Designing a nanobody against a GIY-YIG nuclease family protein

The target is a GIY-YIG nuclease family protein from Acetobacteraceae bacterium.

Target sequence: MPSSGMGRYYPLTNEEISQAVKVTRPGAYALGHINKGSAFCVDYIGRSDADLADCLKKHAEAKQYPYFKFMCLKSAKAAFEKECNLYHDFKPDGNDKHPEDSKGNTKEKCPRCPKI

Starting nanobody, numbered sequentially: QVQLVETGGGLVQTGGSLRLSCKASGRTIDDYIMGWFRQAPGKERDFVAKISRLGRYTTYADSVKGRFTISRDNASNMVYLLMNNLKPEDTAVYYCAARDFYYGTLPKPGDVDYWGQGTQVTVSS

Here is the predicted structure of the unmutated complex.
Amino acid sequence: MPSSGMGRYYPLTNEEISQAVKVTRPGAYALGHINKGSAFCVDYIGRSDADLADCLKKHAEAKQYPYFKFMCLKSAKAAFEKECNLYHDFKPDGNDKHPEDSKGNTKEKCPRCPKI
Amino acid sequence: QVQLVETGGGLVQTGGSLRLSCKASGRTIDDYIMGWFRQAPGKERDFVAKISRLGRYTTYADSVKGRFTISRDNASNMVYLLMNNLKPEDTAVYYCAARDFYYGTLPKPGDVDYWGQGTQVTVSS
């Protein structure tokens, strides 16, 4: 079982997001559900290039996934690279395409595959 | 290399049903997004349906929503397309398609890594 390195999971609600994500920063996140053994199972991997809390709140409004994990990162580049590693590690069934690089930066590349 | 072989095509009356099967060989389909496309005479290959690696998420072309169901059985290396309430405009050669999960997507023919040879479906009025 791969590790996300993102710590604990939280209910995906505006209240929990506001309490857990207190700064405006880039970051990566995993959305998912809890299995019978109380383990977090990754369904979707994503990132925010600027405001992680805002991005997570949009997912909470969509109500597709009950829980999330996150990691704030120091830059959009770091968030893209973390998103790519999580995508390759977890093979999340809810994603339908490989992460895309930050807009306006054609030099960002996935650390795990040559096509992106 | 993944080889894909479609079966289950044939002639059916309007309102009828068919179930297409796609048997994969060479590699398991566990790491592939799978899908179906179709090509009517004189037209380009059009997206019909796709199904995620584990099968929990499906996407359909608007023209087939509610009538067609894609499914997969990774243990047997099979993908299926159940086609209900068939119409003459569904007449086409149907192709099984595979896309490496790590690169993703599939709704466009340019995304497809492996194609089957196709099976003819003809819907008579």

All structures and binding effects described here are computed predictions; none is measured.

1. Q: Do p.Asp31Pro and p.Gly104Ile push the binder's predicted affinity up or down?

A: Down. Ile104 adds packing against target Asp96 and Lys97, but Pro31 forfeits a salt bridge to target Lys91, and binder Thr105 loses its backbone hydrogen bond to Asp96. The starting nanobody remains the template, the best design so far.

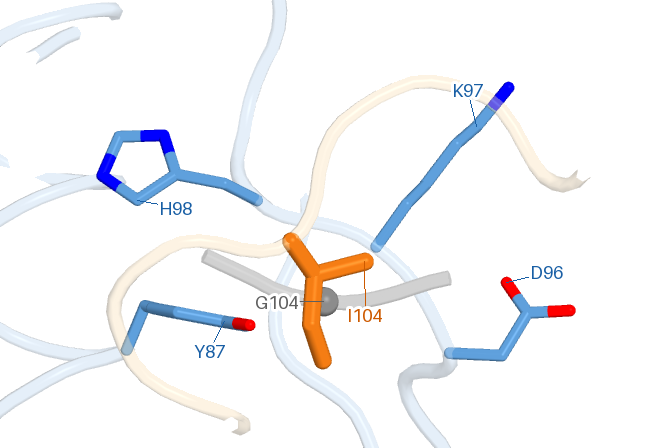
Substitution p.Gly104Ile near target Asp96 and Lys97, with the old side chain gray, the new orange and target residues blue. Here and below, any dashes link polar atoms that lie close in one sampled model; the text counts only contacts that most of the models share.

2. Q: Compared with the template, do p.Lys50Arg and p.Tyr102Asp improve predicted binding?

A: Yes, it improves. Arg50 trades a salt bridge with target Asp96 for packing. Asp102 replaces tyrosine's hydrogen bond to target Lys91 with a salt bridge and hydrogen-bonds to target His88. A carboxylate plausibly suits these neighbours, though neither substitution is tested alone. Both enter the template.

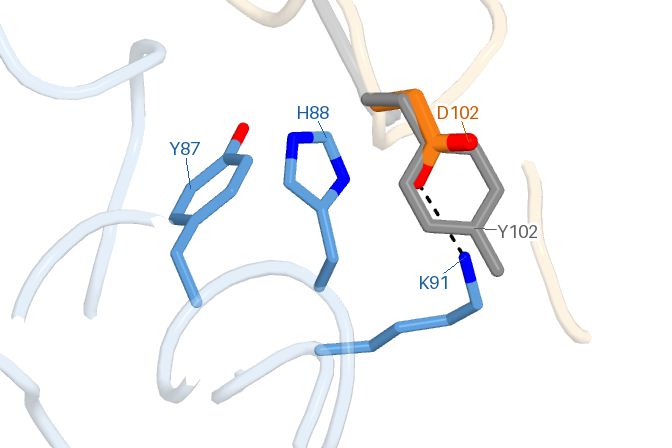
Substitution p.Tyr102Asp beside target Tyr87, His88 and Lys91.

3. Q: Give a verdict on p.Asp31Asn with p.Leu54Lys: tighter, looser or the same predicted binding?

A: Much looser. Asn31 still rests against target Lys91, and Lys54 keeps leucine's packing and backbone hydrogen bond with target Asp93. The contacts do not explain the drop.

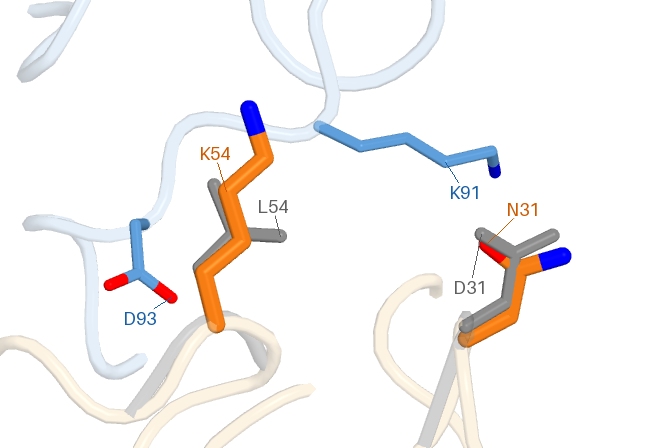
Substitutions p.Leu54Lys and p.Asp31Asn with target Lys91 and Asp93.

4. Q: Would you expect p.Tyr57Ser and p.Thr105Ile to move affinity up or down?

A: Far down, in the prediction. Ile105 keeps the backbone bond to target Asp96 and adds packing. Tyr57 in CDR2 lies against target Asp93 and Gly94, whereas serine only grazes Asp93, so losing the ring may be costly.

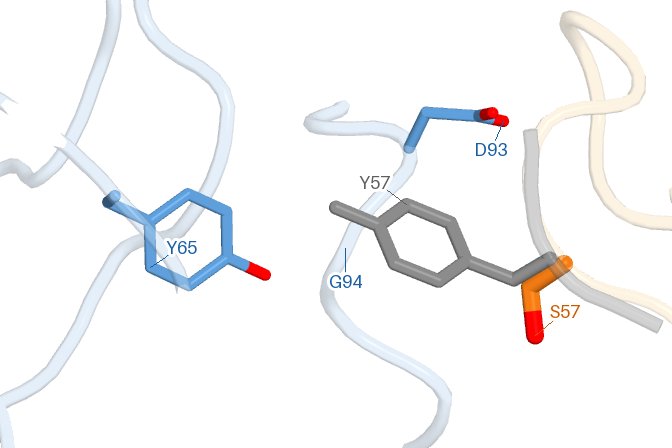
Substitution p.Tyr57Ser near target Tyr65, Asp93 and Gly94.

5. Q: Is the design with p.Tyr57Gly and p.Gly104Glu predicted to bind better than the template?

A: No, far worse. No reliable pose emerges, leaving its contacts unknown. Removing the ring that covers target Asp93 and Gly94 could hurt, as could placing an acid near target Asp96.

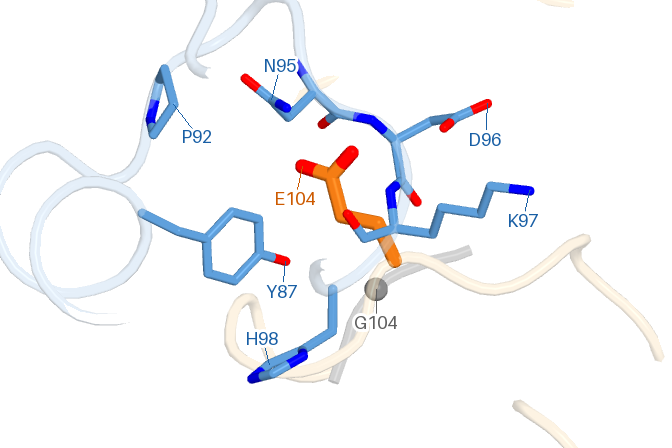
Substitution p.Gly104Glu, overlaid on the template's pose, near target Asp96, Lys97 and His98.

6. Q: What is your verdict on p.Asp102Gly with p.Thr105Leu: tighter, looser or unchanged modelled binding?

A: Much looser. The binder cannot be placed confidently. Glycine lacks the carboxylate that engages target His88 and Lys91, a possible cause; whether Leu105 keeps the backbone bond to target Asp96 is unknown.

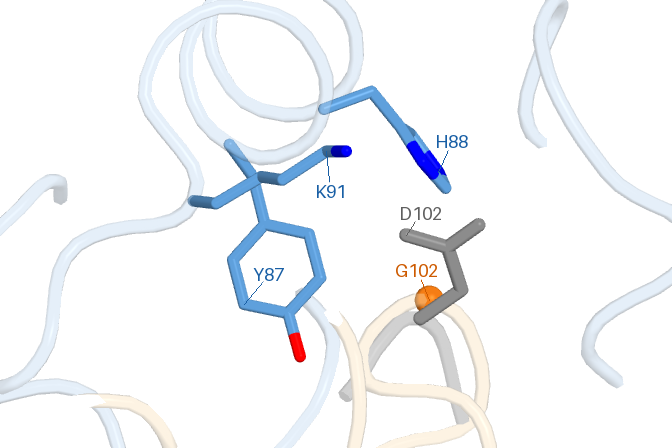
Substitution p.Asp102Gly beside target Tyr87, His88 and Lys91.

7. Q: Do p.Phe101Tyr and p.Asp102Gly raise or lower computed affinity?

A: They lower it greatly. Tyr101 keeps phenylalanine's contacts and adds a hydrogen bond to the target's Pro92 backbone. Gly102 gives up the bonds to target His88 and Lys91, which seems to outweigh the gains, including binder Asp31's restored bridge to Lys91.

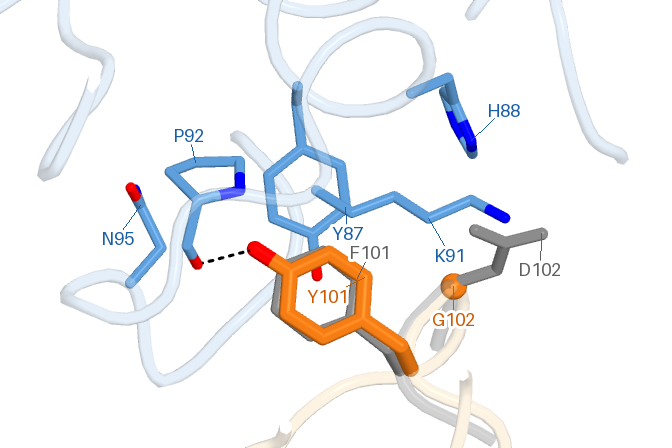
Substitutions p.Phe101Tyr and p.Asp102Gly with target Tyr87, His88, Lys91 and Pro92.

8. Q: Against the template, does predicted binding improve with p.Asp102Glu and p.Tyr103Lys?

A: No, it declines. Glu102 touches target His88 but loses that hydrogen bond and the bridge to target Lys91, suggesting that length matters alongside charge. Lys103 loses tyrosine's packing against target Cys113.

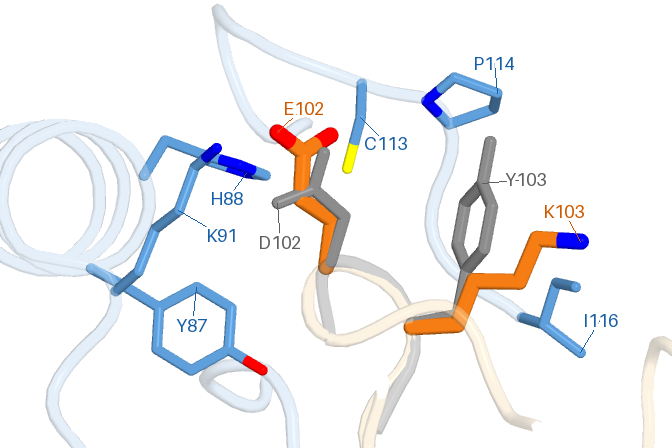
Substitutions p.Asp102Glu and p.Tyr103Lys with target His88, Lys91 and Cys113.

9. Q: Tighter, looser or the same: what is predicted for p.Leu54His with p.Gly55Arg?

A: Much looser, without a dependable pose. In the template, Leu54 holds target Asp93 through packing and a backbone bond, while Gly55 just brushes it. Larger residues may distort this part of CDR2.

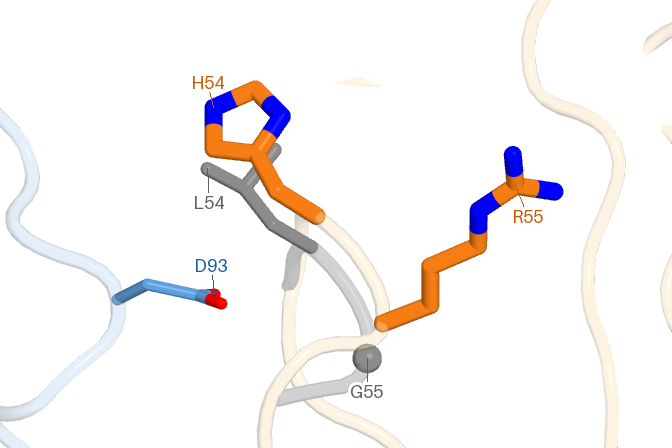
Substitutions p.Leu54His and p.Gly55Arg beside target Asp93.

10. Q: In your opinion, do p.Tyr103Phe and p.Thr105Asp push predicted affinity up or down?

A: Up. Where tyrosine packs only against target Cys113, Phe103 also meets Pro114 and Lys115, its backbone hydrogen-bonding to the latter. Asp105 keeps the backbone bond to target Asp96 and packs against target Lys97. Broader ring contact and an acid near lysine may both help, although binder Arg99 now sits near the similarly charged target Lys115. Both substitutions join the template.

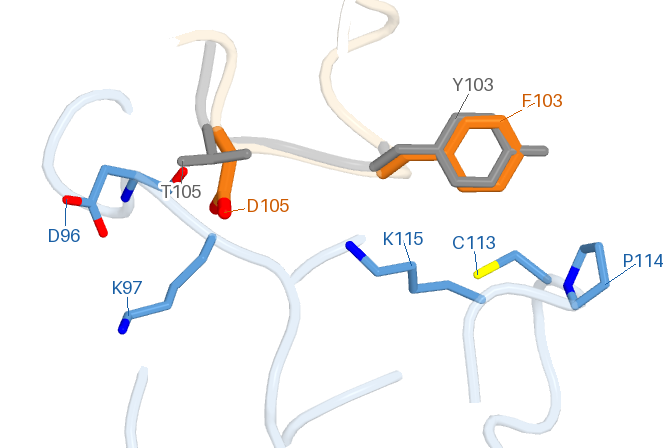
Substitutions p.Tyr103Phe and p.Thr105Asp with target Asp96, Lys97 and Cys113 to Lys115.

11. Q: Do p.Phe101Tyr and p.Asp105Glu improve on the template's modelled binding?

A: No, it declines. Tyr101 again bonds to the target's Pro92 backbone, and Glu105 preserves aspartate's contacts. However, binder Phe103 loses its backbone bond to target Lys115, perhaps because CDR3 settles differently.

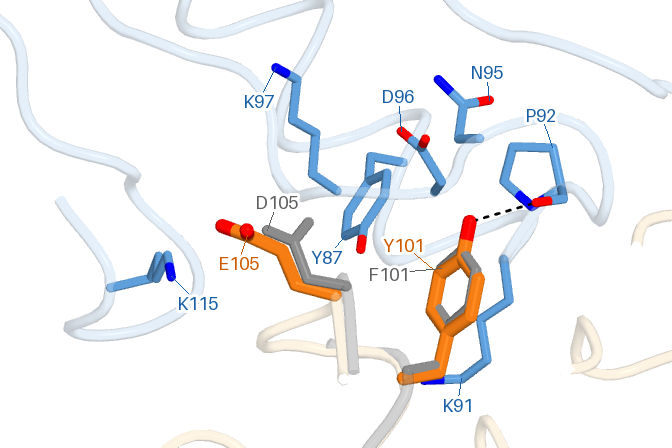
Substitutions p.Phe101Tyr and p.Asp105Glu with target Pro92, Asp96, Lys97 and Lys115.

12. Q: Judge p.Arg99Leu with p.Asp105Leu: is expected binding tighter, looser or the same?

A: Much looser, and the pose is uncertain. Leu99 removes a positive charge near target Lys115, but Leu105 removes the acid beside target Lys97. Hydrophobic residues may suit these charged surroundings poorly.

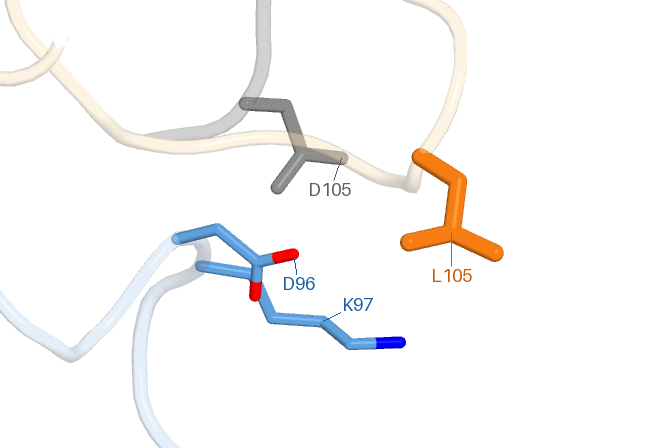
Substitution p.Asp105Leu, overlaid on the template's pose, near target Asp96 and Lys97.

13. Q: Which way do p.Gly55Ser and p.Phe101Trp push predicted affinity?

A: Sharply down, with no trustworthy pose. Phe101 nestles against target Tyr87, Lys91 and Pro92, where tryptophan may be too bulky. Replacing flexible Gly55 near target Asp93 could also contribute.

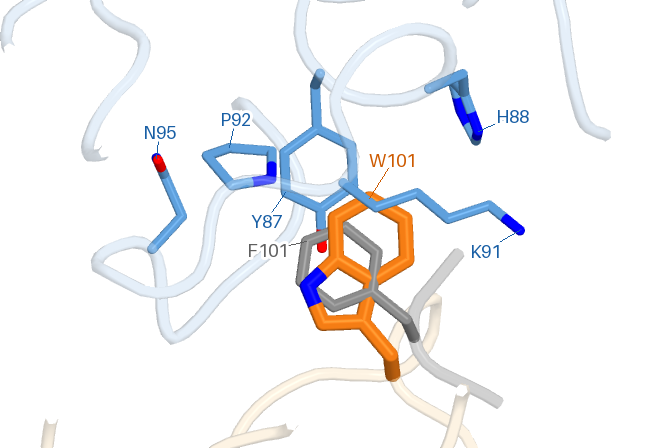
Substitution p.Phe101Trp among target Tyr87, Lys91 and Pro92.

14. Q: Compared with the template, is computed binding better with p.Gly55Asp and p.Tyr57Trp?

A: No, it is worse. Trp57 exchanges packing on target Asp93 for a hydrogen bond to its backbone, and lies against target Gly94 and Asp96. Asp55, like glycine, scarcely reaches Asp93. Repulsion between these acids is possible, but the contacts offer no clear cause.

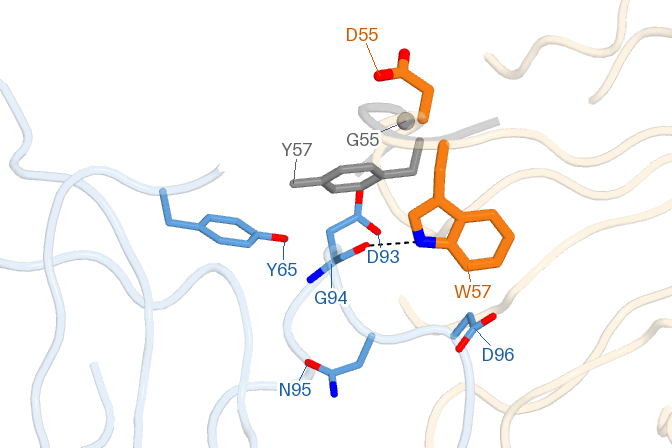
Substitutions p.Tyr57Trp and p.Gly55Asp with target Asp93, Gly94 and Asp96.

15. Q: Give a verdict on p.Gly104Arg with p.Asp105Thr: tighter, looser or the same predicted binding?

A: Looser. Unlike glycine, Arg104 packs against target Phe80, His98, Cys113 and Ile116 and forms a salt bridge with target Asp101. But the pose shifts, Thr105 makes no lasting contact, and binder Asp102 loses its hydrogen bond to target His88. The new contacts apparently cannot repay these losses.

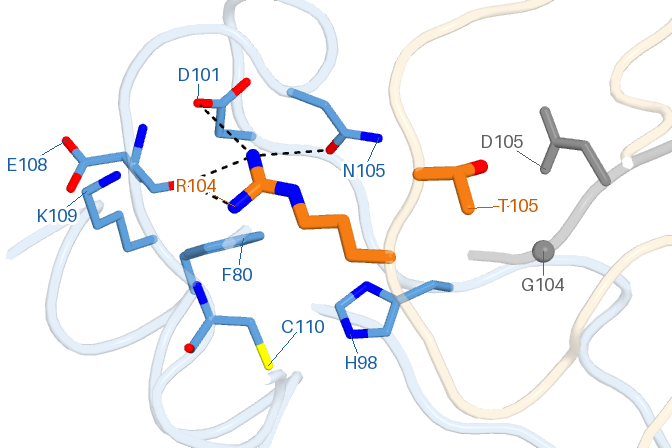
Substitutions p.Gly104Arg and p.Asp105Thr near target Phe80, His98 and Asp101, with the template overlaid on this design's pose.

The best overall is design 10, which carries p.Lys50Arg, p.Tyr102Asp, p.Tyr103Phe and p.Thr105Asp. Its interface is confidently modelled, and it is predicted to bind far better than the starting nanobody.

Final sequence: QVQLVETGGGLVQTGGSLRLSCKASGRTIDDYIMGWFRQAPGKERDFVARISRLGRYTTYADSVKGRFTISRDNASNMVYLLMNNLKPEDTAVYYCAARDFDFGDLPKPGDVDYWGQGTQVTVSS

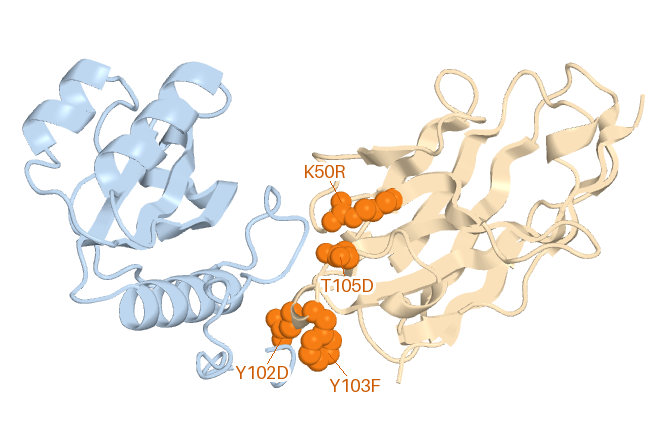
The whole final complex, with the target pale blue, the binder pale orange and side chains differing from the start as orange spheres.

Because substitutions come in pairs, individual preferences are inferences. In CDR3, the predictions favor phenylalanines alternating with short acids: Phe101 against target Tyr87, Lys91 and Pro92; Asp102 at target His88 and Lys91; Phe103 along target Cys113 to Lys115; and Asp105 beside target Asp96 and Lys97.

In CDR2, they favor keeping Ser52, Arg53, Leu54 and Arg56 hydrogen-bonded to target Asp93, with Tyr57's ring alongside, Arg56 bridging to target Asp43 and Arg50 against target Asp96. They disfavor designs that replace binder Gly55 or Gly104, enlarge Phe101, strip the ring from position 57, or lengthen or remove the acids at 102 and 105, even when new contacts appear.